The target is a four helix bundle protein from Candidatus Levybacteria.

Target sequence: MFRFRKFPVFQDSKRLHKEVIILTGNFPNKYYYLADQVRRSSLSVVLNIAEGSSKQSDKDFNRFIATALGSVDETITCIEIAKDLKLITEAKFSNFEKEYESVSKQLGGLSKYLKNRL

Starting nanobody, numbered sequentially rather than by an antibody scheme: QVQLVESGGGLVQTGDSLRLSCAASGRTRDLLMMGWFRQAPGKERELVAAIYPAVDVTYYADFAKGRFTISRDNAKNMLYLRMSSLKPEDTAVYYCAAFFLIRIGGGREEDEYWGQGTQVTVSS

Structure prediction before any mutation:
């Protein structure tokens, strides 16, 4: 099984989810809602790539990629809110932003590829 | 079908630069991704850098960032990897790879194509 699992976007999204778990591990209890939200959204990126890759049609696959892209935006927004609340540093936010921007660009490339096959 | 032929490997010194080339022939339209991978003795093959042709987006493994540059010449069907500030740990066989998305029951023979590899050896 050497399909999409070998692609850097899938491996990076998995690694970034793990990094989100670590990032949010020290949040005060009153911000647990934000920790939970960003953990779920970062996992959603991974799961939608995986599920989309199993679909029979390019159209269905692309629908899951679009959902993954939305989850990237949600994840970045949650991390930005954490920065605004002083739960994380500007440097930490900037690093996550750069990493998820790379994920977003790669998913955009996959989406364009799928559309060109339709 | 796609055939990939790497060239440009060799023996170099720590700190040197080297450019690898990959000539692609055959059906190269509708590529999802092309990339360079490497395999050191006794280690698993690992991604070095990749490019998504449709959007000209590049990706680099952490060890390659700032030192290596992937590029593609669409007119010549060439993929390049320019490596600078080479270290002994960069010693490996470097492979060019091309990836197409397959479908379950889709009739494609392979979803990935690989070159034979080119050896890069960086002396300490």
């Amino acid at each position: 099984m050497f399909r999409f699992r070998k692609f850097p976007v899938f491996q990076d999204s998995k690694r970034l989810h793990k990094e989100v778990i670590i990032l949010t591990g020290n949040f005060p209890n009153k911000y647990y809602y934000l920790a939970d939200q960003v953990r779920r959204s970062s996992l959603s990126v991974v799961l939608n790539i995986a599920e989309g890759s199993s679909k029979q049609s390019d159209k269905d696959f692309n629908r899951f990629i679009a959902t993954a892209l939305g989850s990237v935006d949600e994840t970045i927004t949650c991390i930005e809110i954490a920065k605004d609340l002083k739960l994380i540093t500007e440097a930490k936010f900037s690093n996550f932003e750069k990493e998820y921007e790379s994920v977003s660009k790669q998913l955009g490339g996959l989406s364009k590829y799928l559309k060109n096959r339709l | 079908q796609v055939q990939l032929v790497e060239s440009g490997g060799g023996l170099v010194q720590t700190g040197d630069s080297l450019r690898l080339s990959c000539a692609a022939s055959g059906r190269t339209r509708d590529l999802l991704m092309m990339g360079w991978f490497r395999q050191a003795p006794g280690k698993e093959r690992e991604l070095v850098a990749a490019i998504y042709p449709a959007v000209d987006v590049t990706y680099y493994a952490d060890f390659a960032k700032g030192r290596f540059t992937i590029s593609r010449d669409n007119a010549k069907n060439m993929l390049y990897l320019r490596m600078s500030s080479l270290k002994p740990e960069d010693t490996a066989v470097y492979y060019c790879a091309a990836f197409f998305l397959i479908r379950i029951g889709g009739g494609r023979e392979e979803d990935e194509y690989w070159g034979q590899g080119t050896q890069v050896t960086v002396s300490s």

Every structure and outcome here comes from computational prediction, and none has been measured in an assay.

How do D30S in CDR1 and V55I, V57L and Y59H in CDR2 together alter the binder's predicted interaction with the target? The modelled interaction is diminished. Neither the starting design nor this variant settles into a reliable position on the target, so contacts cannot explain the drop, and no single mutation can be blamed. The starting design remains the best so far.

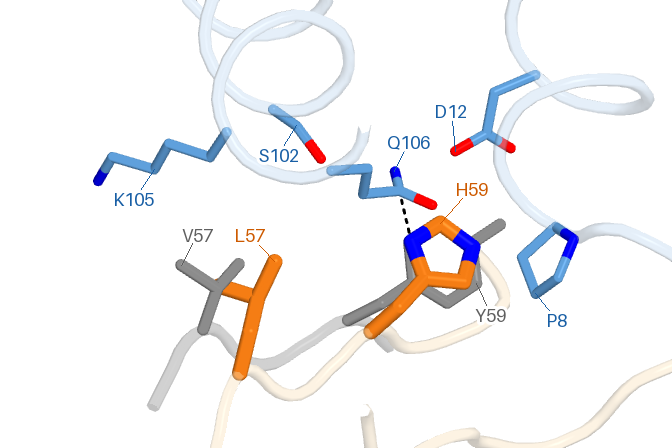
Y59H and V57L are shown with the target's Pro8, Asp12, Ser102, Lys105 and Gln106, with old side chains in gray, new ones in orange and target residues in blue. The close-ups each come from a single predicted structure, whose polar contacts are dashed; the text follows the consensus of the predictions, so the two can differ.

With E112F in CDR3, is predicted binding tightened or loosened? Seemingly neither. An acidic side chain becomes an aromatic one, but the binder's placement is as uncertain as before, and the mutation is not kept.

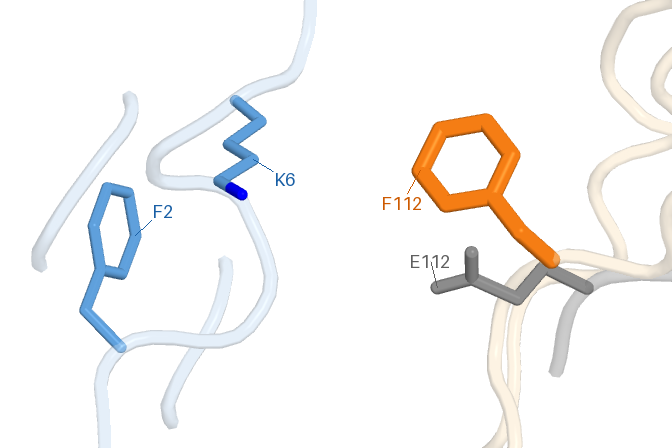
E112F is shown with the target's Phe2 and Lys6.

How is the L101I variant expected to bind compared with the best design so far? It is predicted to bind more weakly. This CDR3 side chain stays hydrophobic while its branch moves closer to the backbone. With no dependable model of either complex, the cause is unclear, and the binder keeps Leu101.

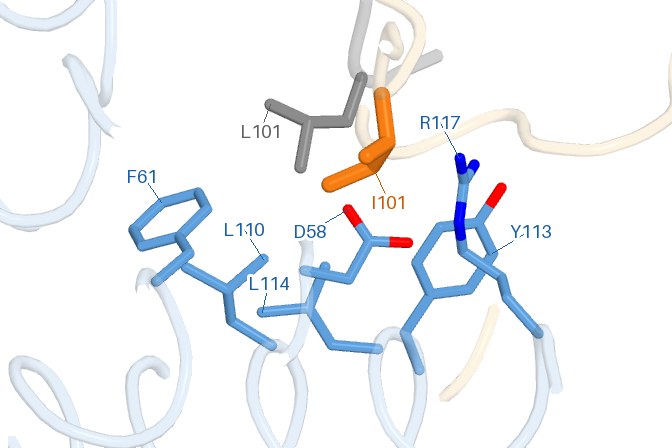
L101I is shown with the target's Asp58, Phe61, Leu110, Tyr113, Leu114 and Arg117.

Is predicted binding diminished in the A54Y variant? Yes, it is. A methyl group in CDR2 gives way to a bulky ring, but the binding arrangement is still too uncertain to say whether crowding is responsible. The binder's Ala54 stays.

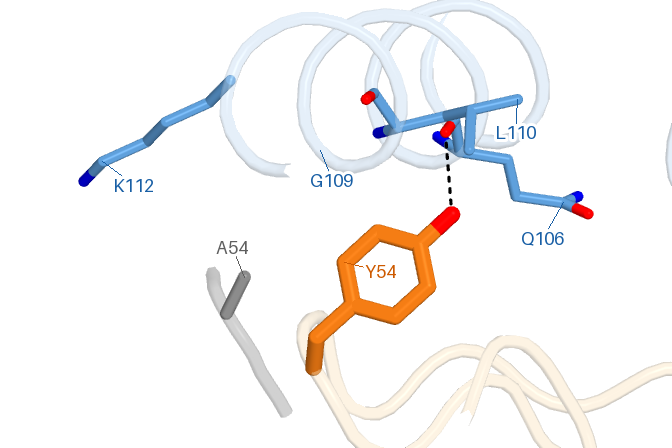
A54Y is shown with the target's Gln106, Gly109, Leu110 and Lys112.

What does V55Y, at the next position in CDR2, do to the computed interaction? The interaction is diminished in the model. This larger, aromatic side chain also leaves the binder without a well-defined site, so there are no trustworthy contacts to interpret. The starting design is still the best so far.

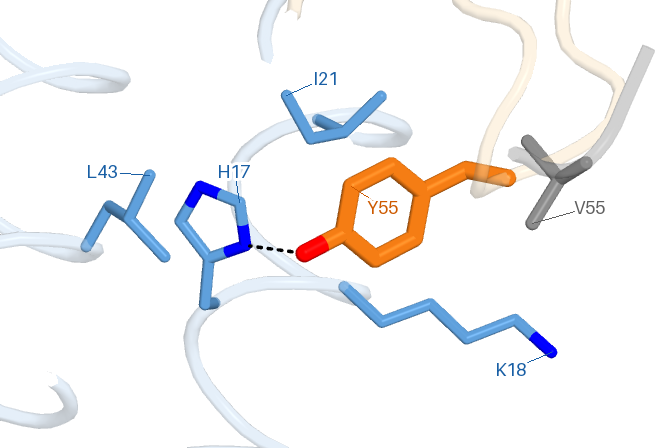
V55Y is shown with the target's His17, Lys18, Ile21 and Leu43, with the old binder laid onto the new pose.

Does R108M in CDR3 tighten or loosen predicted binding? It tightens it greatly, by the look of the model. The binder, which had no reliable placement with Arg108, now docks in a defined way. Its Met108 rests against the target's Asp58 and Phe61, and its backbone forms a hydrogen bond with the backbone of the target's Ser53. Methionine is flexible and uncharged, so it probably lies against the phenylalanine ring more comfortably than a charged arginine that prefers water. R108M is carried forward.

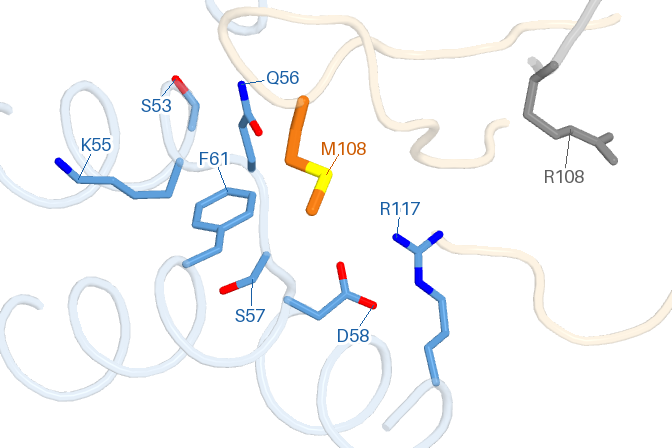
R108M is shown with the target's Ser53, Lys55, Gln56, Ser57, Asp58, Phe61 and Arg117, with the old binder laid onto the new pose.

How does adding E109M, one residue along in CDR3, compare with the best design so far? The variant is predicted to bind far more weakly. The binder's Glu109 only grazes the target's Arg3, yet with methionine here the complex is no longer reliably modelled. A negative charge near that arginine may be useful, although so slight a contact does not account for so large a loss. Glu109 is retained.

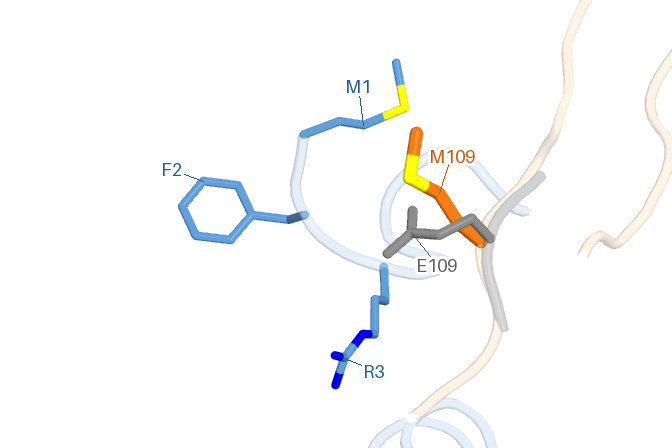
E109M is shown with the target's Met1, Phe2 and Arg3.

Is computed binding diminished when L31I in CDR1, Y52H and A54V in CDR2, and E109A in CDR3 are combined? Yes, the predicted loss is large. Beforehand, the binder's Tyr52 hydrogen-bonds to the target's Gln106 and lies against both Gln106 and Gly109, while the binder's Ala54 sits against the target's Lys112. The binder's Leu31 and Glu109 merely brush the target's Tyr113 and Arg3, respectively. Afterward, the binder has no dependable position. Shortening its Tyr52, enlarging its Ala54 or removing the charge of its Glu109 could each contribute, but this variant cannot separate them. None of the mutations is kept.

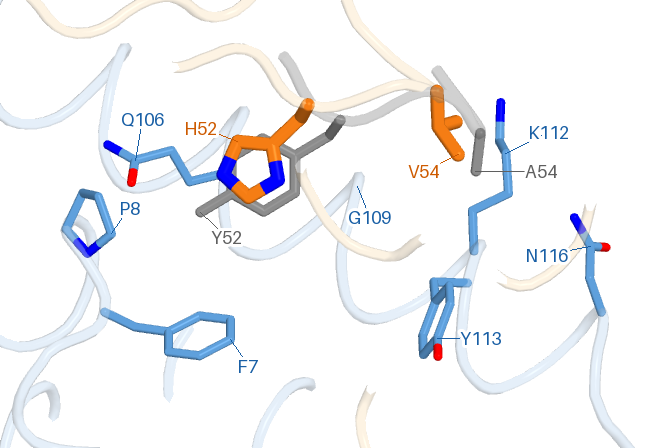
Y52H and A54V are shown with the target's Phe7, Pro8, Gln106, Gly109, Lys112, Tyr113 and Asn116.

How does L32S in CDR1 change the modelled interaction? It is sharply diminished. The binder's Leu32 nestles among the target's Phe7, Leu110 and Tyr113, whereas with serine the docking becomes uncertain. A small polar side chain presumably cannot cover this hydrophobic patch, which suggests that the leucine is an anchor. Leu32 stays.

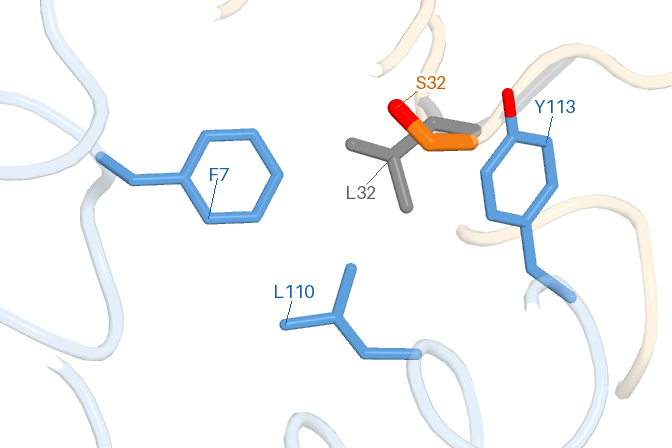
L32S is shown with the target's Phe7, Leu110 and Tyr113.

With V55N in CDR2, is predicted binding tightened or loosened? Tightened, and by a wide margin in the model. The binder's Val55 leans on the target's Gly109 and Lys112. Asparagine gives up the Lys112 contact, stays against Gly109 and adds a hydrogen bond to the backbone of the target's Lys105. Next door, the binder's Ala54 gains a backbone hydrogen bond to the target's Lys112 and a contact with Tyr113.

Glycine leaves a helix's backbone relatively exposed, and a short amide seems well suited to reaching that backbone, which valine's hydrocarbon side chain cannot hydrogen-bond to. V55N joins R108M in the best design so far.

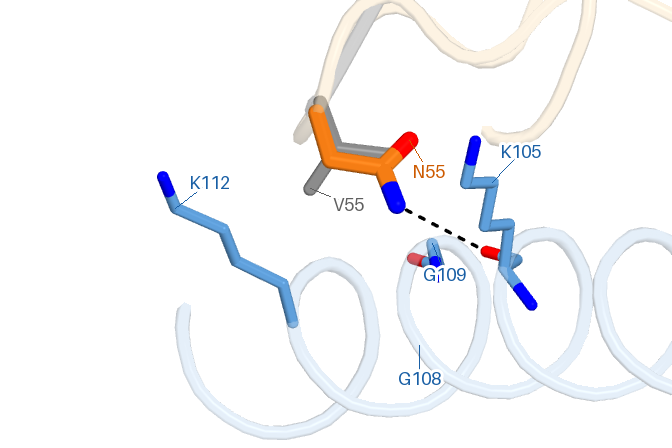
V55N is shown with the target's Lys105, Gly108, Gly109 and Lys112.

How is the Y52R variant, altered in CDR2, expected to bind relative to the best design so far? Far more weakly, according to the prediction. Arginine preserves the tyrosine's contacts with the target's Gln106 and Gly109, including the hydrogen bond to Gln106, and also bonds to that residue's backbone. The binder's Asp30 even gains a backbone hydrogen bond to the target's Tyr113.

However, the binder's Leu32 parts from the target's Leu110, and the binder's Tyr59 no longer rests on the target's Gln106. The tyrosine ring may support the surrounding packing in a way that a flexible, charged chain cannot, so added hydrogen bonds need not mean a better fit. Tyr52 is retained.

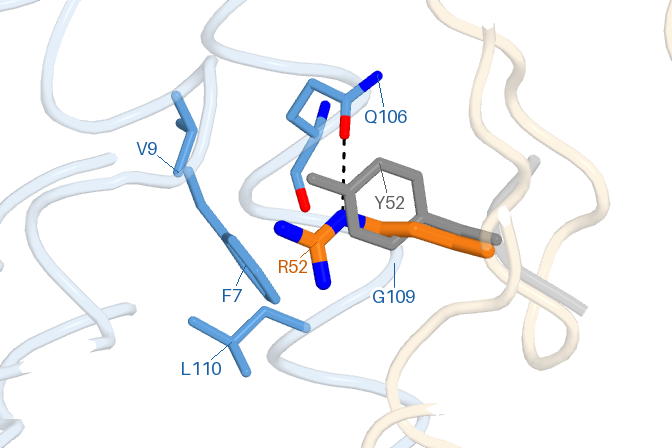
Y52R is shown with the target's Phe7, Val9, Gln106, Gly109 and Leu110.

Is predicted binding diminished by L31I in CDR1 together with R103Y, I104R and G107R in CDR3? No, it is enhanced in the model. The binder's Arg103 lies against the target's Gln56 and hydrogen-bonds to its backbone. Tyrosine instead extends along the target's Gln56, Ser57 and Asp58, hydrogen-bonding to the backbone and side chain of Asp58.

The other mutated residues touch little. The binder's residue 31 still skims the target's Tyr113, and its residue 104 has no lasting contact in either form. Its residue 107 trades faint contacts with the target's Ser53 through Gln56 for one with Met1. Elsewhere, the binder's Asp30 gains a backbone hydrogen bond to the target's Tyr113, while the binder's Met108 loses its bond to the target's Ser53 and its contact with Asp58. The broader reach of Tyr103 is a plausible reason for the gain, but no variant isolates it. All four mutations are carried forward.

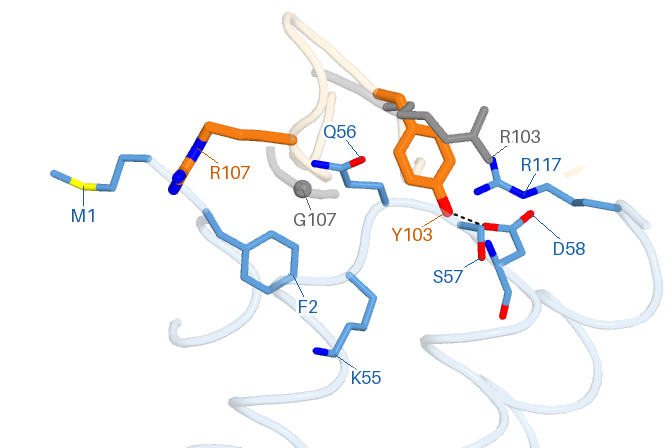
R103Y and G107R are shown with the target's Met1, Phe2, Lys55, Gln56, Ser57, Asp58 and Arg117.

What effect does I31V in CDR1 have on the predicted interaction? It leaves it essentially unaltered. Valine, like isoleucine, makes only glancing contact with the target's Tyr113, so the position appears peripheral. The backbone hydrogen bond between the binder's Asp30 and that tyrosine disappears at little apparent cost. The best design so far keeps Ile31.

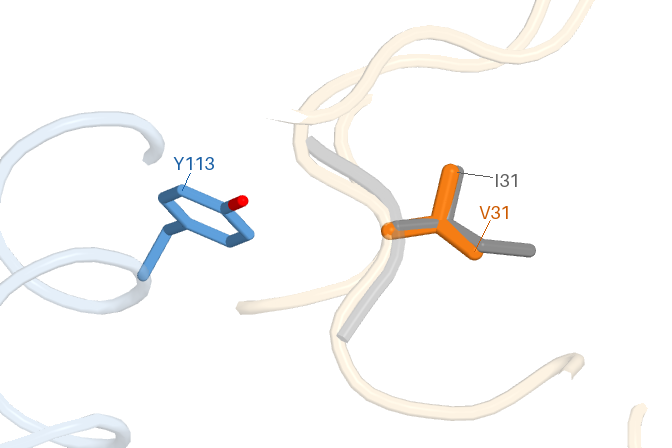
I31V is shown with the target's Tyr113.

Does F100N in CDR3 tighten or loosen computed binding? Apparently neither. Phenylalanine and asparagine each just brush the target's Tyr113, which suggests that the binder's ring contributes little to this interface. A salt bridge appears between the binder's Asp30 and the target's Arg117 without a clear predicted benefit. Phe100 stays.

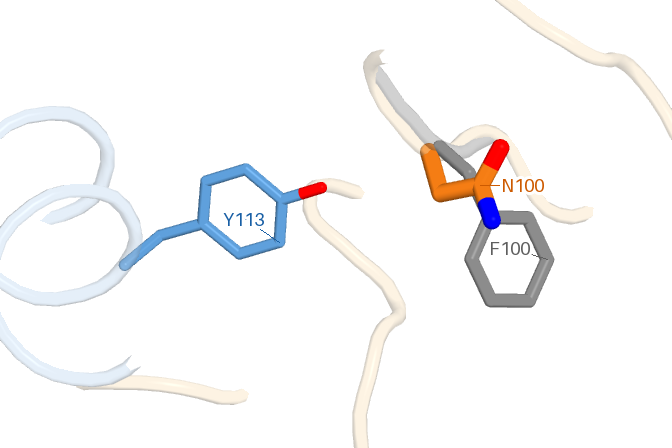
F100N is shown with the target's Tyr113.

How does a variant with L32W in CDR1 and A54Y, V57Y and Y59R in CDR2 compare with the best design so far? It is predicted to bind more weakly. The binder's Trp32 meets the same target residues as leucine did: Phe7, Leu110 and Tyr113. Its Tyr54 stays against the target's Lys112 and Tyr113 and reaches Asn116, but loses alanine's backbone hydrogen bond to Lys112. Its Tyr57 keeps valine's contacts with the target's Lys105 and Gln106, and also touches and hydrogen-bonds to Ser102. Its Arg59 remains against the target's Pro8 and Gln106, replacing tyrosine's packing and hydrogen bond at Asp12 with a salt bridge.

Around the target's Phe7, the binder's Met33 and Phe99 lose contact while its Leu101 and Met108 gain it. The added bulk may disturb an already close fit, though no one mutation can be held responsible. None is kept.

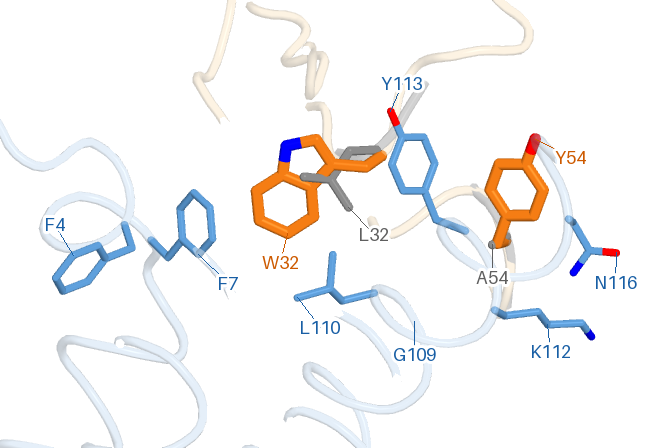
A54Y and L32W are shown with the target's Phe4, Phe7, Gly109, Leu110, Lys112, Tyr113 and Asn116.

The best design overall carries L31I, V55N, R103Y, I104R, G107R and R108M. It has a confidently modelled interface and is predicted to bind far better than the starting nanobody.

Final sequence: QVQLVESGGGLVQTGDSLRLSCAASGRTRDILMMGWFRQAPGKERELVAAIYPANDVTYYADFAKGRFTISRDNAKNMLYLRMSSLKPEDTAVYYCAAFFLIYRGGRMEEDEYWGQGTQVTVSS

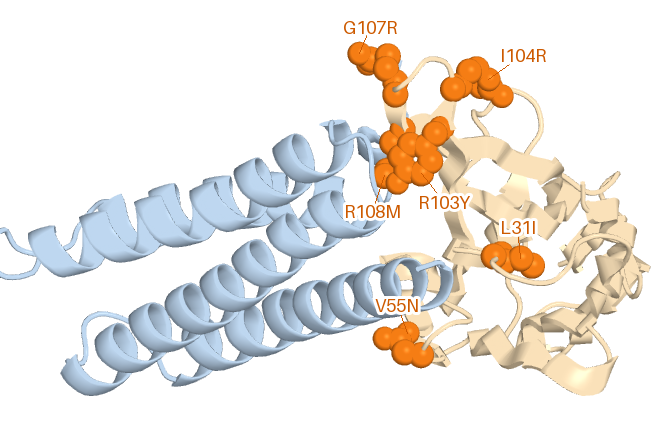
The whole final complex is shown with the target in pale blue, the binder in pale orange and the side chains that differ from the start as orange spheres.

What, then, does this target want from a binder? The predictions favor hydrophobic cover for its Phe7, Phe61, Leu110 and Tyr113. The binder's Leu32 and Met108 have the strongest support in that role, with Met33, Phe99 and Leu101 also making contact. Along the target helix from Lys105 to Tyr113, the models favor a close fit from CDR2: a tyrosine at binder position 52, a small residue at 54 and a short amide at 55 that can bond to the target's backbone. The binder's Tyr59 at the target's Pro8 and Asp12, and its Tyr103 along the target's Gln56 to Asp58, combine packing with hydrogen bonds, though neither is tested alone.

The predictions argue against a small polar residue at binder position 32, arginine at 52 or 108, and several bulky mutations at once in CDR1 and CDR2. They also favor keeping the binder's Glu109 despite its slight contact, while positions 31 and 100 appear to leave some room for change.